Scientist: How does an antibody grip an exposed sheet where acidic and small polar side chains sit among a few nonpolar ones? That is the problem posed by this site on an Actinomycetaceae protein containing the ATP synthase F1 delta/epsilon subunit N-terminal domain.

The target sequence is: MSKRLSIEVVNRTSTLWEGEADYVSIPALDGRLGVLPGRQPVLAVLNTGNVEVRGADPGGEVNISVSGGFASVDDDFVTVVVDEGTVI

The starting antibody Fv is: VH: QVHLVQSGSELKKPGASVKVSCKASGYTFTIYAMKWVRQAPGQGLEWMGWIDPDDGERAYAQGFTGRFVFSLDTSVDTAFLEISSLKTEDTGIYYCATNRDDEDFFLPYSFWLLDVWGRGTLVTVSS VL: QSVLTQPPSASGTPGQSVNISCSGSSSNKNIGFVYWYQQLPGTAPKLLIYRNDRRPSGVPDRFSGSKSDTSASLAISGLRSEDEADYYCATTDFSQNTLLFGGGTKLTVL

The two are predicted to dock like this:
């Protein structure tokens, strides 16, 4: 089918946002990490900033303010685990 | 292989209490929260909430914030559901459920995934 | 405040296809991934579909899921008598940090 990312933005026991999307930009310590479907596996430590999701279902364009944590990308699954975060 | 073993059926009178157990095996008990789901006779599934064995944090769905208590004994990898002041409408099957087995273990990313279920404990409340 | 609506029943004949719908409120944009569970008579629920359209190992590909906006569908092709069961959708309501189950659909295979 059409290529989509499967994304969750979570802390220990709650979901800040989850869904499918075309693209996500993640504020990694080494600079912003842009993710499209088909990206090679990566594990990144988060900087403080916004996770920016485009083409999101639900929400269309979604921004989540985060501080601390990490992101894992593998097989179009994106897991962003945050210490703190808020959907803007 | 993740496995959840629930205690046997219970027959109780209104006003009594019951404690249902759910013993986990095949994974490190503190990795996943234990979830609880109720099913009244002939009815659908109702989300009850969860307890996290890592730190004891717990949350109850609306309608389950009073007489229902989740608890743990981490020395024997067991979660409990206690229901006090039983009412006849508490009759139903109570399931525990958790995430996946450890063979596909990557970071827990679908907290709400109910992949492994106990067989359920029937609680009957009748005068 | 019930958010997930399923038809209470569905039916089909062996070899045919059936779709079971799952609808959320059009005013609530906080609905996450959709999950589907099968409950055979007298048994615990079994996960069929997770993250809208993914199948766990062991679930035949004649079961498929889809989601668009606040609506989701479970499609079952090549119906068999053993598919006679109750089917539940579930989703995360992340504004309430909770899981919601649909009311369930009883599928009869005639």
């Amino acid at each position: 089918m059409s290529k989509r990312l499967s994304i969750e933005v979570v802390n220990r026991t709650s979901t800040l946002w989850e869904g499918e999307a075309d693209y996500v930009s993640i504020p990694a310590l080494d600079g912003r990490l842009g993710v499209l479907p088909g990206r090679q596996p990566v594990l990144a430590v988060l900087n403080t900033g916004n996770v920016e999701v485009r083409g999101a279902d639900p929400g269309g364009e979604v921004n989540i303010s985060v501080s601390g944590g990490f992101a894992s990308v593998d097989d179009d699954f994106v897991t962003v685990v945050v210490d703190e975060g808020t959907v803007i | 292989q993740v496995h959840l073993v629930q205690s046997g059926s219970e027959l109780k009178k209104p006003g009594a209490s019951v404690k249902v157990s759910c013993k986990a095996s095949g994974y490190t008990f503190t990795i996943y929260a234990m979830k609880w789901v109720r099913q009244a006779p002939g009815q659908g599934l109702e989300w009850m909430g969860w307890i996290d064995p890592d730190d004891g944090e717990r949350a109850y769905a609306q309608g389950f914030t009073g007489r229902f208590v989740f608890s743990l004994d981490t020395s024997v990898d067991t979660a409990f559901l206690e229901i006090s002041s039983l009412k006849t409408e508490d009759t139903g099957i109570y399931y525990c459920a958790t995430n996946r087995d450890d063979e596909d273990f990557f970071l827990p990313y679908s907290f709400w995934l109910l992949d492994v279920w106990g067989r359920g404990t029937l609680v009957t409340v009748s005068s | 405040q019930s958010v997930l609506t399923q038809p209470p029943s569905a039916s089909g004949t062996p070899g045919q296809s059936v779709n079971i719908s799952c609808s959320g409120s059009s005013s609530n944009k906080n609905i996450g991934f959709v999950y589907w569970y099968q409950q055979l008579p007298g048994t615990a629920p079994k996960l069929l579909i997770y993250r809208n359209d993914r199948r766990p190992s062991g679930v035949p590909d004649r079961f498929s899921g889809s989601k668009s906006d606040t609506s989701a569908s479970l499609a079952i092709s090549g119906l068999r008598s053993e598919d006679e069961a109750d089917y539940y959708c579930a989703t995360t309501d992340f504004s309430q940090n909770t899981l919601l189950f649909g009311g369930g659909t009883k599928l009869t295979v005639l």

Colleague: The structures and binding effects here are all computed, not measured. HC and LC are the antibody's heavy and light chains, each numbered sequentially. The site consists mostly of strands, plus the target's loop residues R12, T13 and P58.

Scientist: The first design pairs HC D52V with LC I31Y. D52 grazes target R12 and T13, and I31 grazes target P58. What happens?

Colleague: It comes out ahead in the prediction and becomes the parent, the design we build on. Both new residues still only graze the target, but HC D55 and E57 gain salt bridges to R12. Removing a neighboring negative charge may let them settle there, though neither change is tested alone.

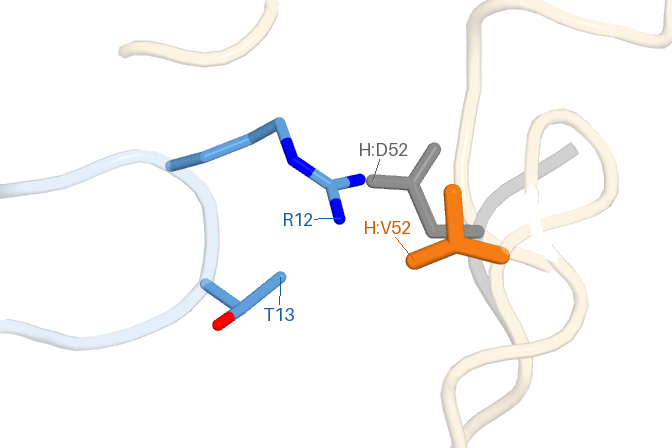
HC D52V near target R12 and T13, with the old side chain gray, the new one orange and the target blue. Dashes in these pictures mark polar contacts in a single prediction; the text follows the consensus of the predictions, so the two can differ.

Scientist: What about HC Y109F with LC R51Y? Y109 rests on target V81, while R51 forms a salt bridge with E8 and lies against F77.

Colleague: The pair is predicted to weaken binding greatly, and no reliable pose emerges. Losing the charge partner for E8 is a plausible cause, but the missing hydroxyl at HC 109 could also matter.

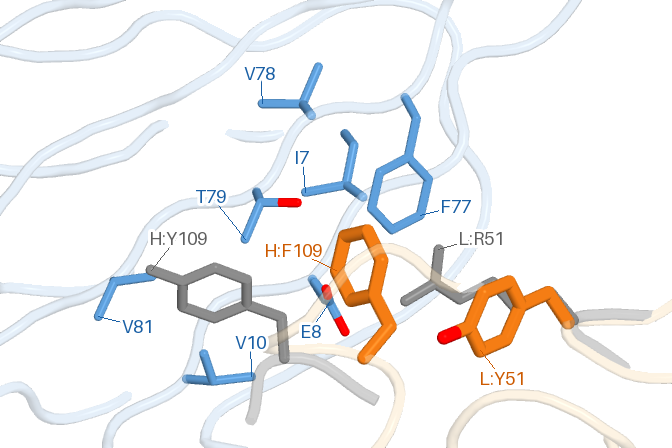
HC Y109F and LC R51Y overlaid on the parent's pose, with target E8, V10, F77 and V81.

Scientist: LC F94 covers target T15, W17, E18 and P58. How does F94I fare?

Colleague: It is predicted to be harmless, with no real gain, so the parent stays. Isoleucine keeps W17 and P58, and small contacts shift elsewhere. An aromatic ring seems dispensable here.

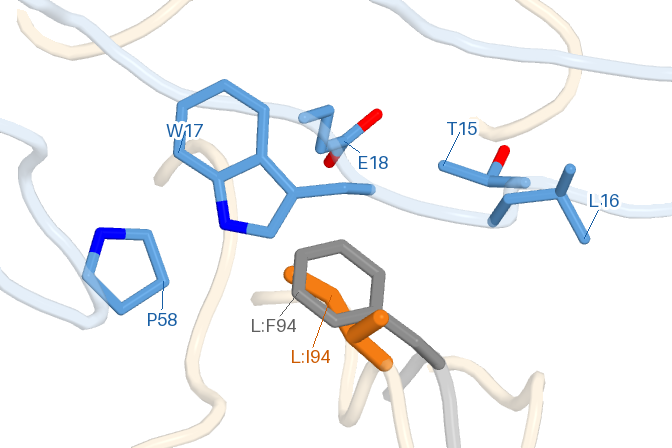
LC F94I beside target T15, W17, E18 and P58.

Scientist: And LC F94M, on that same patch?

Colleague: That comes out far ahead in the prediction and is the new parent. Methionine lies along target T15, W17 and E18, giving up P58, while HC E57 picks up T13. A flexible nonpolar chain probably fits this surface better than a rigid ring or a branched chain.

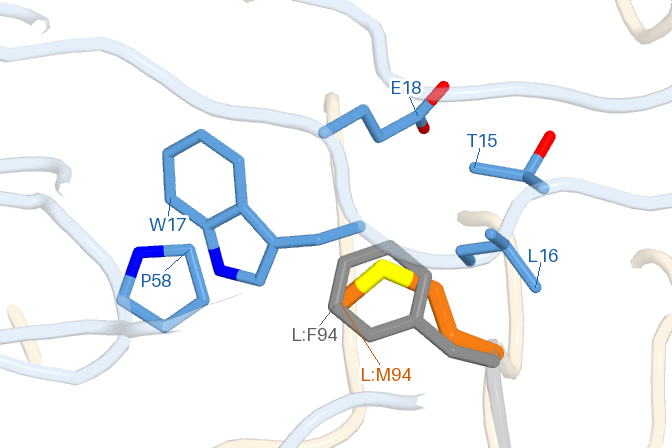
LC F94M beside target T15, W17, E18 and P58.

Scientist: HC S110 just brushes target E8. What does S110T do?

Colleague: The prediction is essentially unchanged, and we keep serine. Threonine also only brushes E8, so its extra methyl apparently finds little to do.

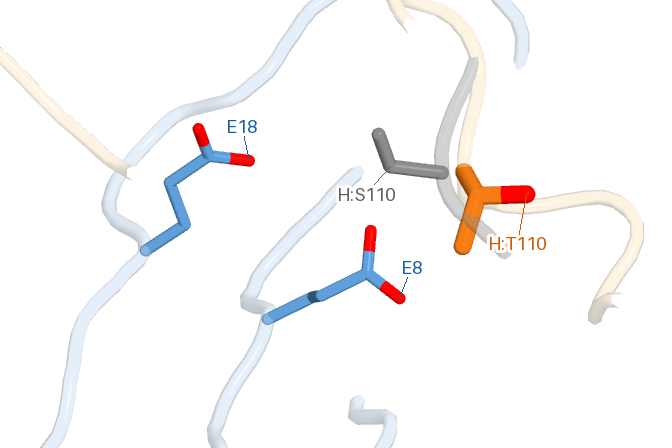
HC S110T near target E8 and E18.

Scientist: Suppose HC S110G comes with HC F111L, where the phenylalanine makes only slight contact with target T13.

Colleague: This is expected to help, and both changes carry forward. Glycine has no lasting contact, but leucine settles against target T13 and S14. HC P108 gains T79 and HC Y109 gains N11 and R12, although HC E57 loses a hydrogen bond to T13. A freer backbone, a smaller side chain or both may seat the CDR-H3 loop more closely.

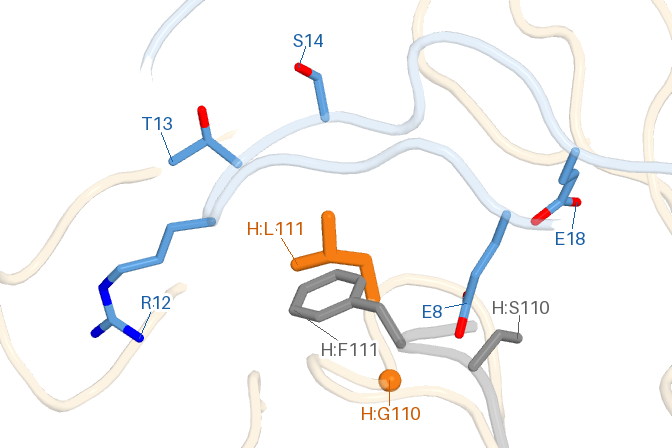
HC S110G and F111L with target E8, R12, T13 and S14.

Scientist: Next is LC N28D, at a residue that skims target P58.

Colleague: It is predicted to be neutral and is not kept. Aspartate skims P58 too, and the charge seems to matter little at this edge.

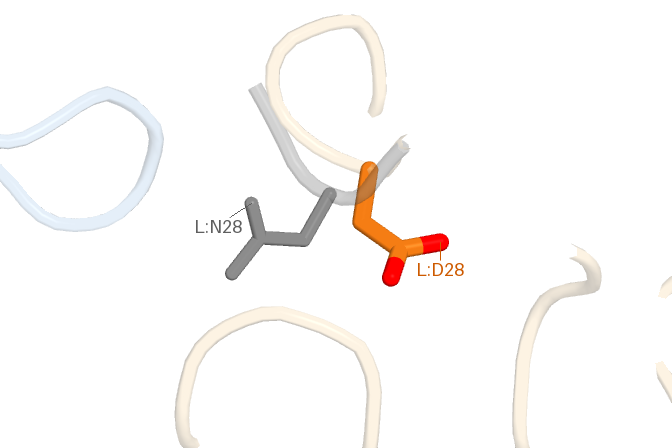
LC N28D, with no target residue close enough to draw.

Scientist: What of LC T92R with LC M94H? T92 hydrogen-bonds to target E18, and M94 covers T15, W17 and E18.

Colleague: The design falls far behind in the prediction, without a dependable pose. Arginine could in principle pair with E18, but may be too long for threonine's place, and histidine puts a polar ring where methionine fits. Either could be responsible.

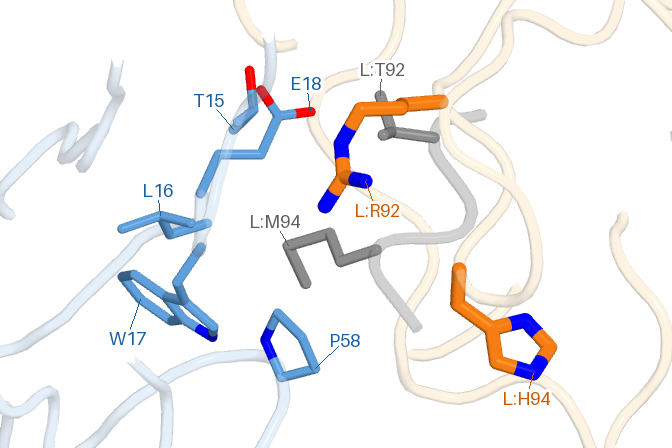
LC T92R and M94H with target T15, W17 and E18.

Scientist: HC P108 sits against target T79 and V81. How about P108R?

Colleague: It is expected to hurt badly. Arginine finds no steady partner, and HC Y109 comes away from target V10, N11 and R12. New contacts from HC F105 and F106 do not compensate. Proline probably both supplies a compact nonpolar surface and shapes the loop for its neighbor.

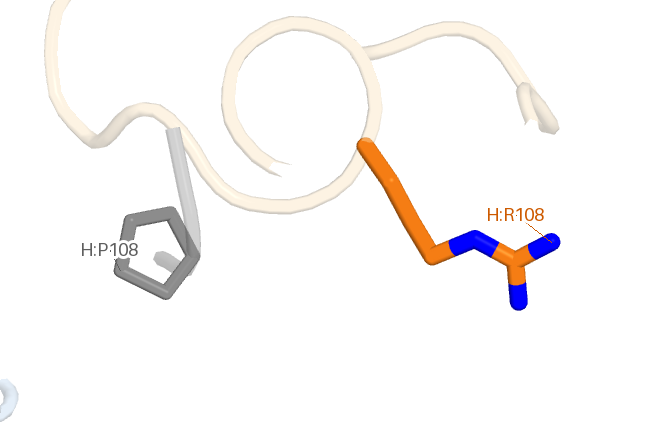
HC P108R, with the parent overlaid on the new pose and no target residue close enough to draw.

Scientist: Back at LC M94, over target T15, W17 and E18, what does M94T do?

Colleague: It is predicted to weaken binding, so methionine stays. Threonine reaches only T15, and is likely too short and polar to cover W17.

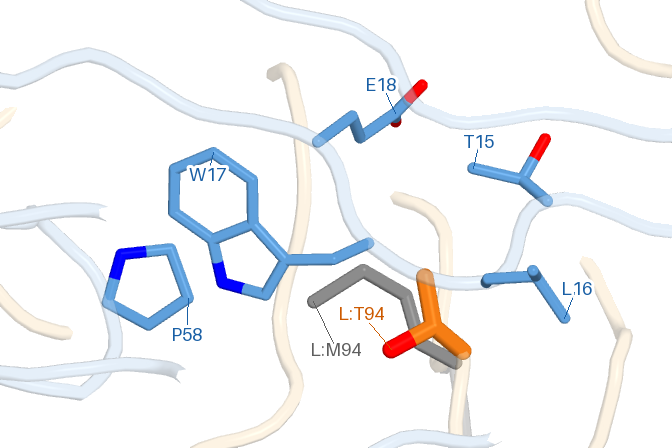
LC M94T beside target T15, W17 and E18.

Scientist: Now take HC D55R with HC P108K. In this parent D55 only grazes target R12, and P108 rests on T79 and V81.

Colleague: Together they are predicted to be very harmful. R55 touches R12, bringing like charges close. Lysine holds no steady contact, and HC Y109 again loses V10, N11 and R12. That resembles P108R, so losing proline may be enough, with repulsion perhaps adding to it.

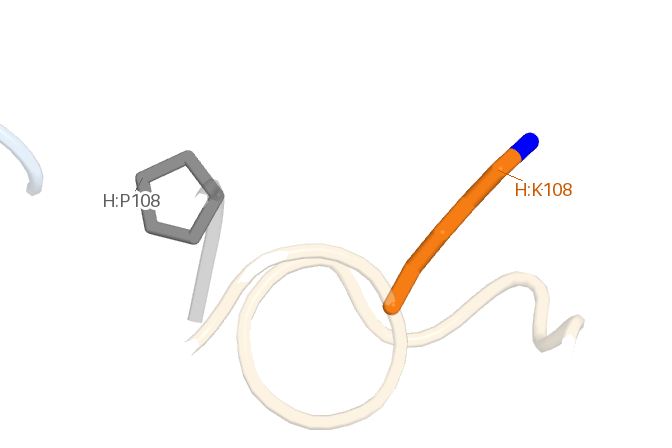
HC P108K, with the parent overlaid on the new pose and no target residue close enough to draw.

Scientist: And HC T30W with LC G32E? T30 has no stable target contact, while G32 lies just within reach of target E18.

Colleague: They come out far behind in the prediction, with no trustworthy pose. Glutamate could crowd and repel E18, though the bulky tryptophan cannot be ruled out.

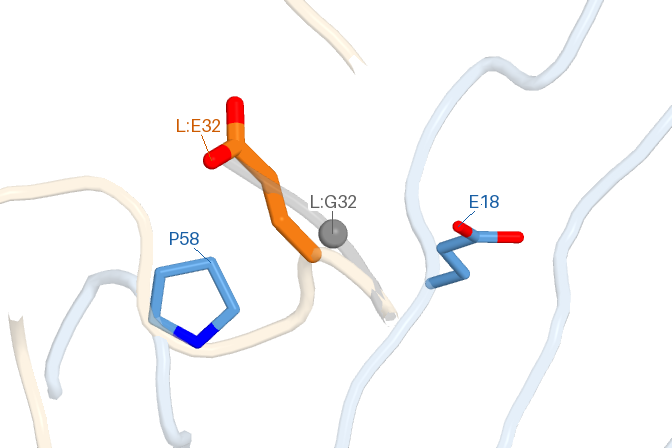
LC G32E overlaid on the parent's pose, near target E18 and P58.

Scientist: Consider HC T30S, at that same noncontacting position, with LC F33M. F33 lies on target E18 and G19, and its backbone hydrogen-bonds to E18.

Colleague: This is expected to hurt a great deal. S30 stays clear of the target, while methionine keeps F33's contacts and adds S6, so the contacts don't explain the loss. Glycine leaves a strand surface open, and a flat ring may cover G19 better, but the two changes aren't separated.

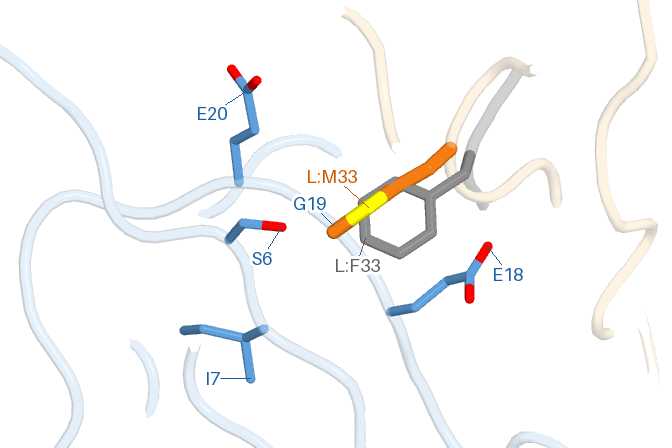
LC F33M with target S6, E18 and G19.

Scientist: What if LC F33I alone replaces that ring over E18 and G19?

Colleague: Binding is predicted to weaken sharply. The pose shifts, and isoleucine ends up on target F77. LC R51 loses its hydrogen bond to S6, and LC R54 leaves F77. Fresh contacts form elsewhere, but the ring seems to be what keeps the light chain in register.

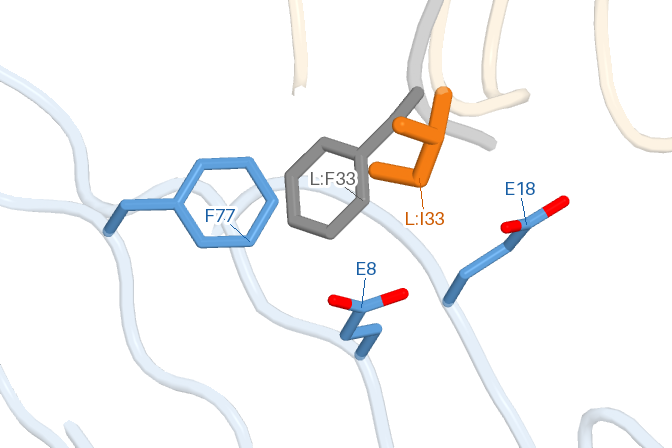
LC F33I, with the parent overlaid on the new pose, near target E8, E18 and F77.

Scientist: HC L107 makes glancing contact with target E8. Does L107I matter?

Colleague: It comes out level in the prediction, leaving the parent in place. Isoleucine has no steady contact, while HC F106 gains target F70 and HC P108 gains V10. This side chain probably contributes little directly.

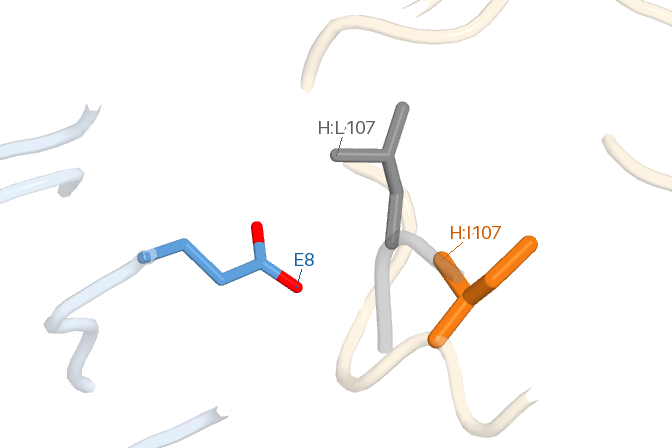
HC L107I near target E8.

Scientist: How about HC P108A with HC L111W? The proline touches target T79 and V81, and the leucine T13 and S14.

Colleague: The combination is predicted to be very harmful. Tryptophan lies on R12 and T13, alanine loses proline's contacts, and HC Y109 lets go of N11. Even a small uncharged residue seems unable to stand in for proline, though tryptophan's bulk may share the blame.

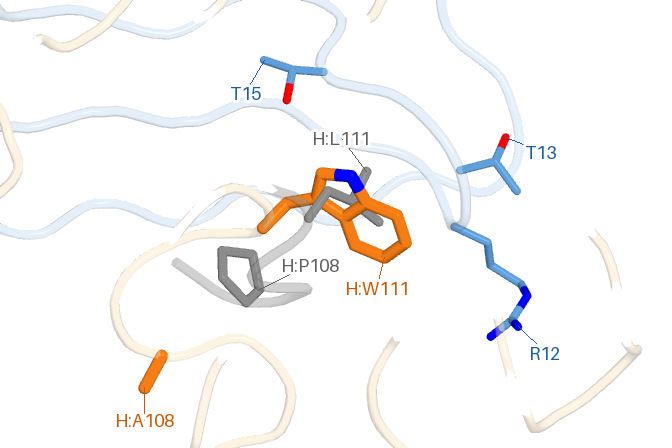
HC P108A and L111W, with the parent overlaid on the new pose, near target R12, T13 and T15.

Scientist: What does LC F33R do, in place of the ring on target E18 and G19?

Colleague: It lands far behind in the prediction. Arginine gains a salt bridge to E8 and hydrogen bonds to S6 and the I7 backbone, but it leaves G19, and LC R51 loses its bond to S6. It may simply compete with R51 while giving up the flat cover of the ring.

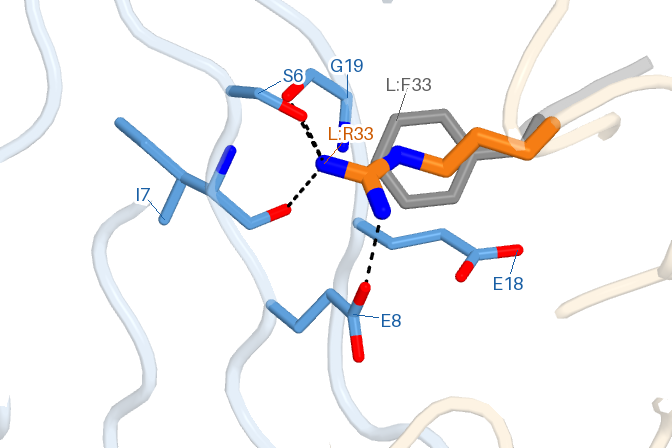
LC F33R with target S6, I7, E8, E18 and G19.

Scientist: And HC P108R with LC N28K? P108 contacts target T79 and V81, and N28 skims P58.

Colleague: That is expected to hurt severely. Neither new side chain holds on to the target, and HC Y109 loses V10, N11 and R12. P108R does the same alone, so this says little about the lysine.

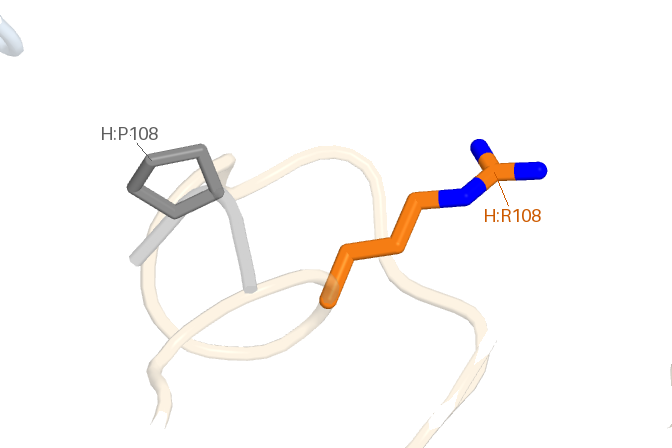
HC P108R, with the parent overlaid on the new pose and no target residue close enough to draw.

Scientist: Which design is best overall?

Colleague: The one carrying HC D52V, S110G and F111L with LC I31Y and F94M. It comes out far ahead of the start in the prediction, with a confidently modelled interface.

Its sequence is: VH: QVHLVQSGSELKKPGASVKVSCKASGYTFTIYAMKWVRQAPGQGLEWMGWIVPDDGERAYAQGFTGRFVFSLDTSVDTAFLEISSLKTEDTGIYYCATNRDDEDFFLPYGLWLLDVWGRGTLVTVSS VL: QSVLTQPPSASGTPGQSVNISCSGSSSNKNYGFVYWYQQLPGTAPKLLIYRNDRRPSGVPDRFSGSKSDTSASLAISGLRSEDEADYYCATTDMSQNTLLFGGGTKLTVL

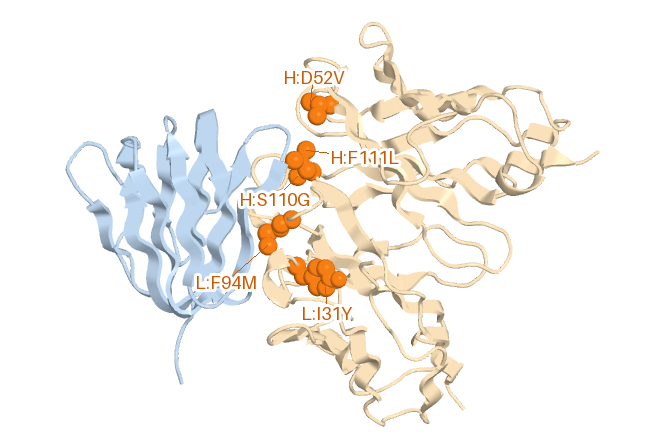
The final complex, with the target pale blue, the binder pale orange and side chains that differ from the start as orange spheres.

Scientist: So what does this target want from a binder?

Colleague: The predictions favor nonpolar side chains shaped to its strands: an aromatic ring at LC 33 over target E18 and G19, flexible methionine at LC 94 across T15, W17 and E18, and proline at HC 108 on T79 and V81, with HC Y109 beside it. HC G110 and L111 are favored as a pair.

The best design also keeps polar partners: LC R51 for target S6 and E8, LC T92 for E18, HC W112 for T15, and LC N97 for the T13 and T15 backbone, though none is tested alone. Modest changes at HC 107, HC 110 and LC 28 look tolerated. The predictions argue against replacing LC F33 or HC P108, against a short polar residue at LC 94, and more tentatively against like charges near target R12 or E18. An added salt bridge is not expected to repay the loss of a well-fitting ring.